# Reading the interface of a minibinder against Pirin

The starting design was a helical minibinder of 94 residues, modelled against Pirin.

Target sequence: MAAAAVATTVSGEAAAAAGVARAVKRVAEAPKQREGAGFVVRRPIGGALPQIDPILMLDHFGPVVYGPGEAVGAPDHPHRGFETVTYMLQGTFQHLDSWGGAGRIEPGDVQWMTAGSGLVHSEMPSDEIIEKGGTVEGFQLWVNLPRAKKMVKPAWQDRKASEMPLVAIPGASEGSTVRVIAGSSCGKEAVIETHTPFFYIDVTLASAGDRLVQPVPGHFSTFVYVFRESALLGSTKRLVKLGHVAEFEAAGDEVVVEAPEGIKGPVRALIVGGAPIKEPVVQYGPFVMNTREEIMDAMRDFQSGKMGDIDGARERAAATDAARTTQRRSGRWAKDSEEL

Starting binder: SEIIRKILEIVKQPDLSDEEFLEKLRKVFKNFDSDDFDDIDDFLEENSDDEARRRWIQFRYYLRENFKSEEDREDFLFFLANFLRPFRKNLRRR

A model of the two together, with the target as the first chain:
């Protein structure tokens, strides 16, 4: 029955057994740039490539080795209308929010936060990293919500590395794995639930010739971001280098990632995809809504305190002000990579 | 500073509508730069009540990022006008 999968009319199971690898549509380099209070990032989505519905942004921060007192983060700030996903590779962050959320995001951990109707949160390096320094590396992904979900009650799902599937890739060398952050891969499903159909996979390919064949539901927008070594991507085995992002064509039902000859260590890449929402996107900073009027409402609600406060906000505001003064004098307070 | 002096002249004018106020701000911000932003930042931190100051500190990063294009400038001015509202001469309370 499976032998006729190309014909696709003999058996439903046979059609499902044969996949068509998607081709790479375009590739862009995500160069390092300074963001926020001196945070150094690459921005593959929402930067090197534009937003790819439902994905608003992907930041890859670090790896950066901080000395004592040098590490920076994102102090109290609001969000509305979408979700933020923090995935740490090195170093530890602490998060707090105005809905009672608090916790640590250690290496391998994920926080999937639904901002929804609005909240104030902070994401700071741990006290140990601030005091002693250390290496910090991670990702922040912004995933949009459909209109019907933009005003849902804020919520979050914190998952330790050990709580998420880490799965050996069938037929690949020892050490070739996927971490299933959202969706499914290699026969395992993520424990994180999403408001819209979505997948987020961290791939390790340990040896040349190792490959992952990732099924992708029809019509999903999909990209791969390579952050260690190079990878061969898609039906044409396009070579994509470290720090580059590849968007895939919609035609086809699989994404193929393969380790090329000559790698000096494991290939590492993120495979991310989701069902397009196909609704207007209007964004101003931390607010992502459907109309400009809704952005104005978000600002009014934020200013009037409807998004709440984190305990100790007054003390943190004073500390942030002192750091701002130091950053201005040192030249570190500049988001733009443009020349001001 | 010069930008703060101009803003203070506008906020002290009684009976301005929100649209009139915004139009006067547009004129002040025609040649706005990052040094002007820093002066506004200092003014709001120094002179806002505790809650308004917290909201400013929590949001100012995004405002600094988004004042370069003409379209972003209009949004910037709208949000700045909201942060300046507590300083305006009272017109009428609802």
């Amino acid at each position: 029955m499976a032998a006729a999968a190309v014909a696709t009319t003999v058996s439903g199971e046979a059609a499902a057994a044969a996949g068509v690898a998607r081709a790479v549509k375009r590739v862009a380099e995500a160069p390092k740039q300074r963001e926020g209070a001196g945070f150094v990032v690459r921005r593959p989505i929402g930067g090197a490539l534009p937003q790819i519905d439902p994905i608003l942004m992907l930041d890859h921060f670090g790896p950066v080795v901080y000395g004592p007192g040098e590490a920076v983060g994102a102090p109290d700030h609001p969000h509305r209308g979408f979700e933020t996903v923090t995935y740490m590779l090195q170093g530890t962050f602490q998060h707090l929010d105005s809905w009672g959320g608090a916790g640590r995001i250690e290496p391998g951990d994920v926080q999937w936060m639904t901002a929804g109707s609005g909240l104030v949160h902070s994401e700071m390096p741990s006290d140990e990293i601030i005091e002693k320094g250390g290496t910090v590396e991670g990702f922040q992904l912004w995933v949009n919500l459909p209109r019907a979900k933009k005003m849902v009650k804020p919520a979050w799902q914190d998952r330790k590395a050990s709580e998420m599937p880490l799965v050996a890739i069938p037929g690949a060398s020892e050490g070739s794995t996927v971490r299933v952050i959202a969706g499914s891969s290699c026969g395992k499903e993520a424990v994180i639930e999403t408001h819209t159909p979505f997948f987020y996979i961290d791939v390790t390919l340990a040896s040349a010739g190792d490959r992952l064949v990732q099924p992708v539901p029809g019509h999903f927008s999909t990209f791969v971001y390579v952050f260690r070594e190079s990878a061969l991507l898609g039906s044409t085995k396009r070579l994509v280098k470290l720090g580059h992002v590849a968007e895939f064509e919609a035609a086809g039902d699989e994404v193929v990632v393969e380790a090329p000859e000559g790698i000096k260590g494991p290939v590492r890449a993120l495979i991310v995809g989701g069902a397009p929402i196909k609704e207007p996107v209007v964004q101003y900073g931390p607010f992502v809504m459907n109309t400009r009027e809704e952005i104005m409402d978000a600002m009014r609600d934020f200013q009037s305190g409807k998004m709440g406060d984190i305990d100790g906000a007054r003390e943190r505001a004073a500390a942030t002000d002192a750091a701002r003064t130091t950053q201005r004098r040192s030249g570190r307070w500049a988001k733009d990579s443009e020349e001001l | 500073s010069e930008i703060i002096r101009k803003i203070l002249e506008i906020v002290k004018q009684p009976d301005l509508s929100d649209e009139e106020f915004l139009e006067k701000l547009r004129k002040v911000f025609k040649n706005f730069d990052s040094d002007d932003f820093d002066d506004i930042d200092d003014f709001l931190e120094e002179n806002s009540d505790d809650e308004a100051r917290r909201r400013w500190i929590q949001f100012r990063y995004y405002l600094r990022e988004n004042f370069k294009s003409e379209e972003d400038r209009e949004d910037f001015l709208f949000f700045l006008a909201n942060f300046l509202r507590p300083f305006r001469k009272n017109l009428r309370r609802r």

Binder helix 4 ran through the middle of the interface, setting F59 among target P78, Y284, P286, F287, M299 and F302. Helix 5 lay against target Y284, M296 and M299, while acidic side chains on helix 3 paired with target R324 and R328.

Every structure and outcome here came from computation, with nothing measured at the bench. Each mutant was made from the best design so far and compared with it. All changes were in the binder.

## E45M

E45M was predicted to improve binding and was carried forward. On helix 3, the glutamate had formed a salt bridge with target R324 but also sat near the like-charged D321. In a shifted pose, methionine packed against D321 without the bridge. Relief of repulsion may have outweighed that loss.

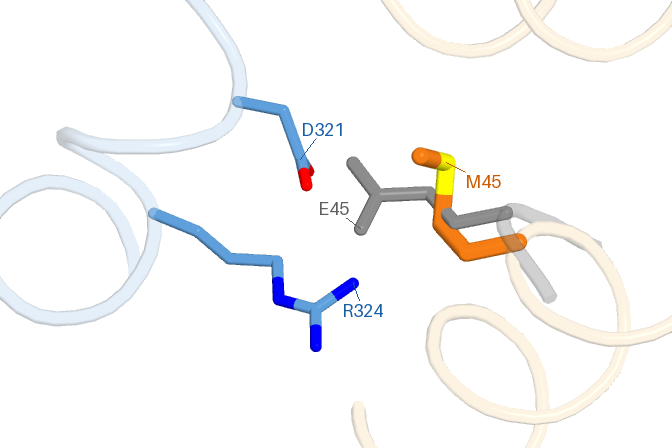
E45M beside target D321 and R324, with the old side chain gray, the new one orange and target residues blue. The close-ups each come from a single predicted structure, whose polar contacts are dashed; the text follows the consensus of the predictions, so the two can differ.

## D33N

Predicted affinity decreased with D33N. The loop aspartate had rested against target K335, whereas asparagine found no lasting partner, perhaps because it lacked the attracting charge. New hydrogen bonds from binder Y62 to target H77 and H79 did not compensate.

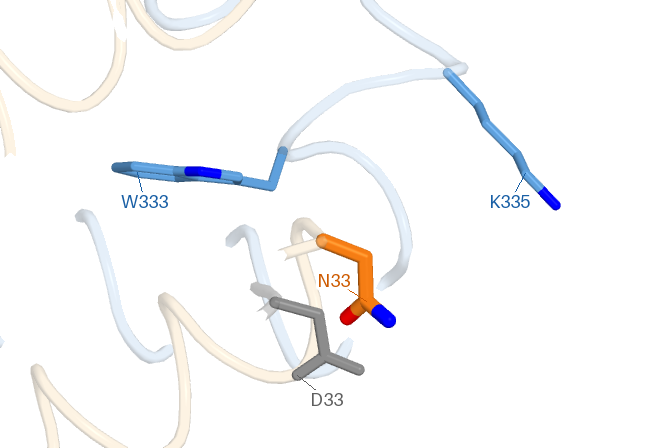
D33N near target W333 and K335.

## D50I, I57K and D72L

Together, D50I, I57K and D72L were predicted to impair binding. Position 50 lost its salt bridge to target R314. I57 had lain against target A317, T320 and D321, but lysine only grazed D76 in the altered pose. Position 72 gave up a faint contact with target Y284. Either loss on helix 4 could have been responsible.

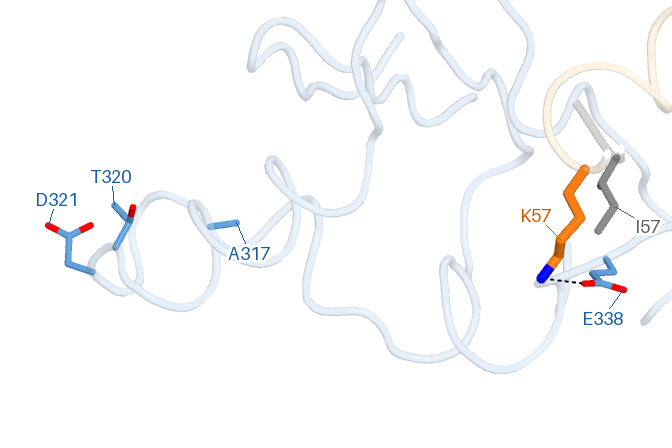
I57K with target A317, T320, D321 and E338.

## M45N, L63M and E71Q

The mutant carrying M45N, L63M and E71Q scored below the best design so far. Position 45 no longer reached target D321, position 63 left Y284, and position 71 remained marginal beside R292. Binder F59 also lost target P78, so thinner packing was a plausible cause.

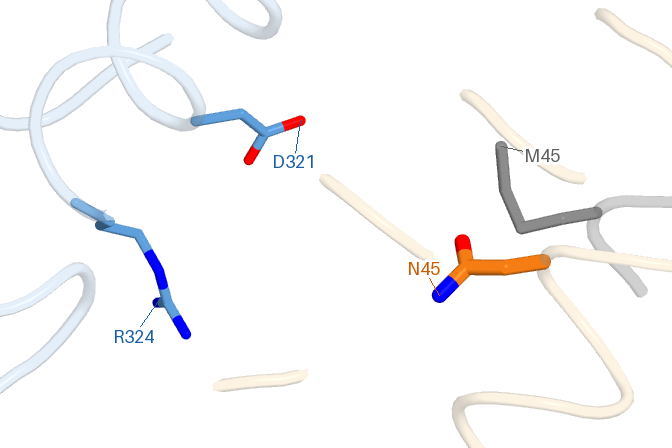
M45N beside target D321 and R324.

## D42W, F59K and R64F

D42W, F59K and R64F were predicted to diminish binding sharply, and the mutant could not be placed reliably on the target. D42 had paired with target R324 and R328, R64 had leaned on R328, and F59 had filled the hydrophobic patch around P286. Burying a lysine there would probably be costly, though that change was not isolated.

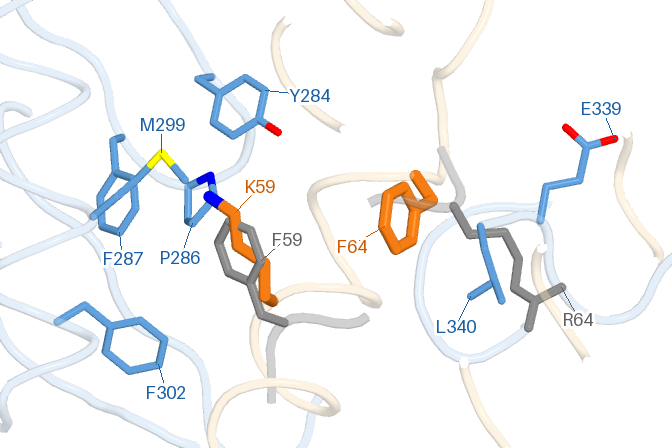
F59K and R64F with target Y284, P286, F287, M299, F302, E339 and L340.

## N66D, F76I and F83M

The combination of N66D, F76I and F83M was predicted to be harmful. Loop residue N66 had packed on target Y284 and made a backbone hydrogen bond to it; aspartate did neither. Position 76 lost a slight touch on Y284, and position 83, formerly against target M299 and Q303, only brushed Q303. The binder moved, and its F59 lost target P78 and F287, suggesting a loosened core.

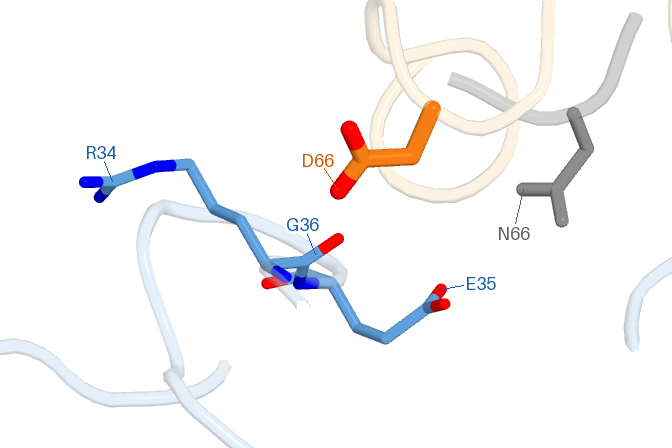
N66D near target R34, E35 and G36, with the old binder laid onto the new pose.

## Y61G and F78M

With Y61G and F78M, predicted affinity fell. Y61 had packed against target G36 and hydrogen-bonded to its backbone. Glycine lost both contacts and the pose shifted, while M78 kept the contact with target M296. Glycine's flexibility might also have weakened helix 4.

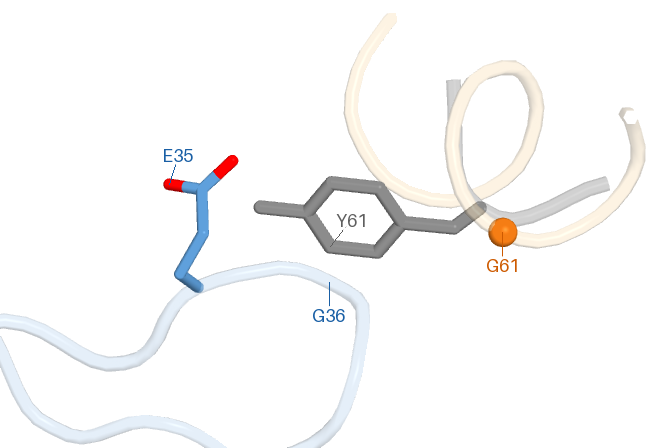
Y61G beside target E35 and G36.

## E51K, R64Y and D75Y

E51K, R64Y and D75Y were predicted to boost binding, and all three were kept. In the new pose, K51 hydrogen-bonded to the backbone of target S304, which glutamate had only skimmed. Position 64 moved from target R328 to W333. Position 75 traded a salt bridge with target R292 for packing on R292, I295 and M299, while retaining Y284. Aromatic rings seemed suited to these largely nonpolar surfaces, but no single change could be credited.

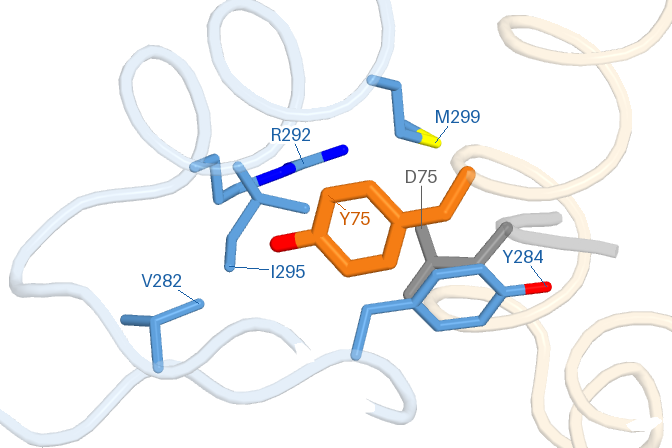
D75Y among target V282, Y284, R292, I295 and M299.

## Y61P and F83T

The mutant with Y61P and F83T scored above the best design so far and replaced it. By then Y61 only grazed target R332 and W333, so little contact was lost when proline made none. T83 hydrogen-bonded to target Q303, where phenylalanine had simply packed. Binder D41 also gained salt bridges to target R324 and R328, and D42 to R328. These polar gains may have helped, although the contacts did not explain how a helix accommodated proline.

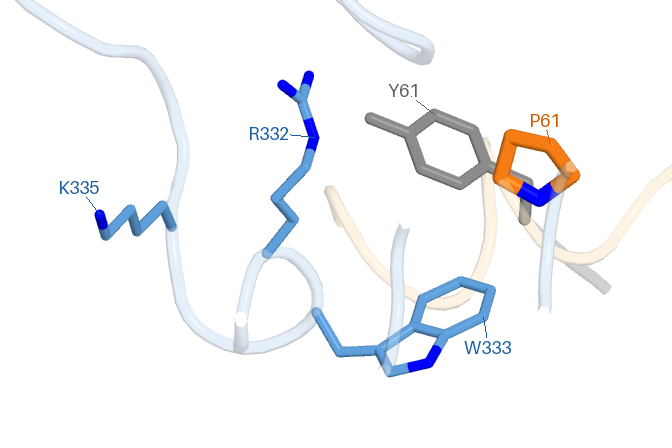
Y61P near target R332, W333 and K335.

## Y62W and D72H

Y62W with D72H left predicted affinity about the same and was not adopted. Tryptophan covered target H77, G285 and P286 as tyrosine had, and histidine preserved the contact with Y284. Elsewhere, binder M45 gained packing while F59, R60 and L63 lost some, with no clear net effect.

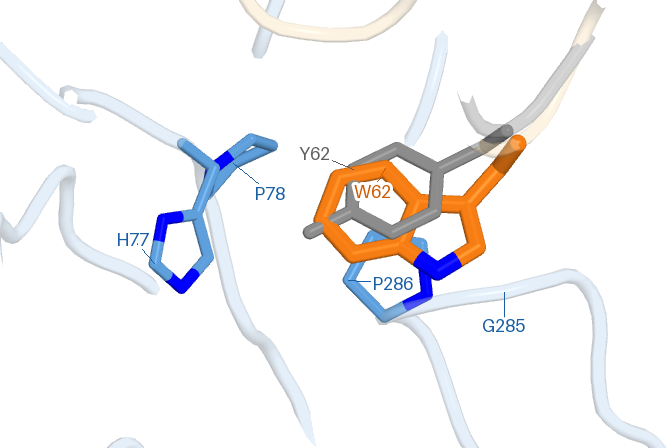
Y62W against target H77, P78, G285 and P286.

## K12R, N66S and D72N

K12R, N66S and D72N were predicted to be harmless, but offered no gain and were set aside. Position 12 stayed clear of the target. S66 still packed on and hydrogen-bonded to target Y284, and N72 also lay against it. Small neutral side chains apparently sufficed there.

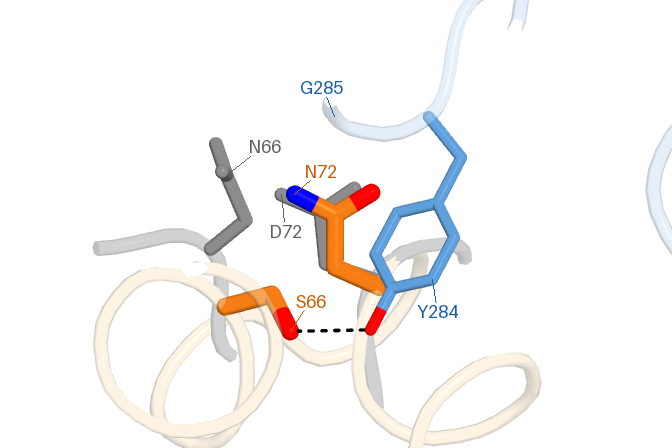
N66S and D72N beside target Y284 and G285.

## F79L

F79L alone caused a large decrease in predicted affinity. On helix 5, phenylalanine had spanned target M299, F302 and Q303. Leucine retained M299 and the backbone hydrogen bond to Q303 but lost the other packing. The salt bridges from binder D41 and D42 also disappeared, suggesting that the ring helped seat the wider interface.

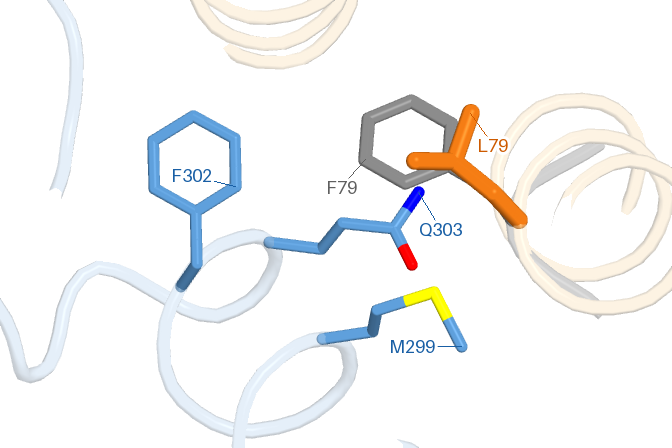
F79L against target M299, F302 and Q303.

## Y62W

On its own, Y62W scored level with the best design so far, so tyrosine stayed. Both rings contacted target H77, G285 and P286, and the larger one found no additional partner.

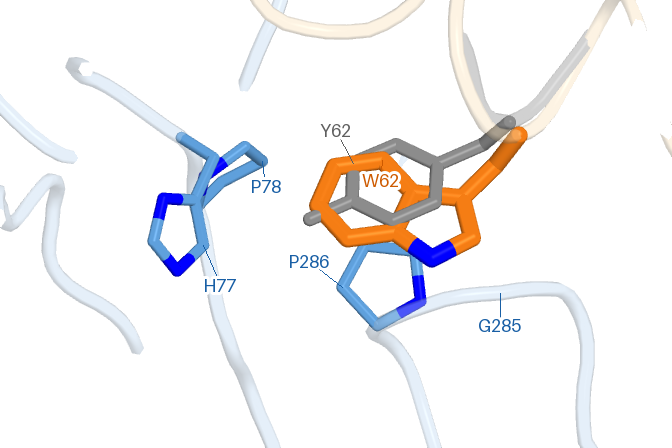
Y62W with target H77, P78, G285 and P286.

## D72N

D72N alone was predicted to be neutral and was not retained. Either side chain packed on target Y284, suggesting that charge mattered little here. Binder N66 lost its backbone hydrogen bond to Y284 without an evident penalty.

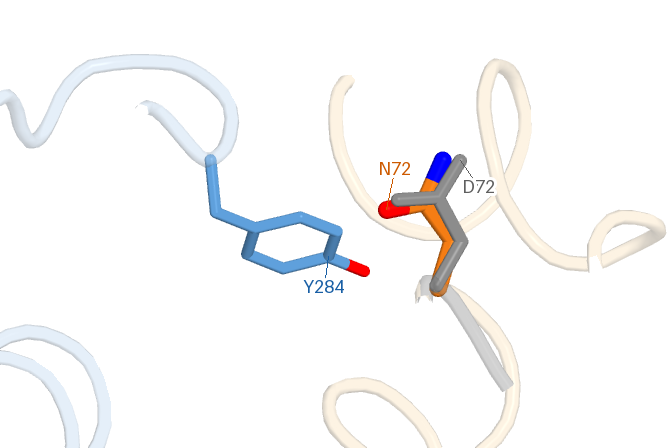
D72N beside target Y284.

## D41T, R60S and Y64F

D41T, R60S and Y64F were predicted to impair binding severely. D41 had bridged to target R324 and R328. R60 had paired with target D321 and packed on R324 and W333. Y64 had lain against target R332 and W333, hydrogen-bonding to the backbones of W333 and A334. None of the replacements held a contact, and the binder shifted. Several anchors went at once, so the missing tyrosine hydroxyl could not be singled out.

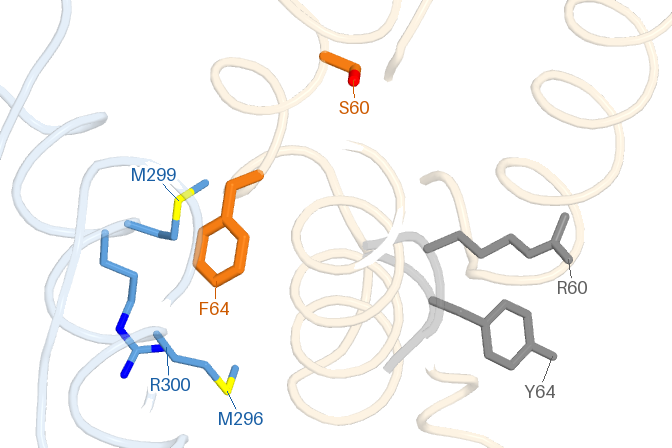
Y64F and R60S with target M296, M299 and R300, the old binder laid onto the new pose.

## The best design overall

The best design combined E45M, E51K, Y61P, R64Y, D75Y and F83T. It scored far above the start, with a confidently predicted interface.

Final binder: SEIIRKILEIVKQPDLSDEEFLEKLRKVFKNFDSDDFDDIDDFLMENSDDKARRRWIQFRPYLYENFKSEEDREYFLFFLANTLRPFRKNLRRR

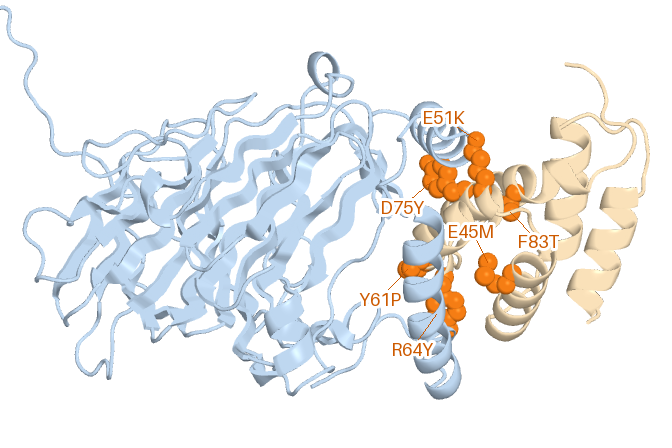
The final complex, with the target pale blue, the binder pale orange and changed side chains as orange spheres.

## What this target wanted from a binder

The predictions favored an aromatic core: binder F59 among target P286, F287 and F302, Y75 across Y284, I295 and M299, and F79 against M299, F302 and Q303. The evidence was clearest at position 79, where even leucine was predicted to be very harmful. Position 62 accepted tyrosine or tryptophan, and position 72 tolerated several polar side chains.

Around that core, the favored design matched charges, pairing binder D38, D41 and D42 with the target's R324/R328 patch, D50 with R314, R54 and R55 with D309, and R60 with D321. Binder I57 packed along the target helix at A317, Y64 gripped the W333 region, and K51 and T83 supplied hydrogen bonds at the rim.

The predictions argued against glutamate at binder position 45 and against neutralizing D33. With less certainty, because the changes came in groups, they also disfavored lysine at 57 or 59, aspartate at 66, and removing the polar anchors at 41, 60 and 64 together.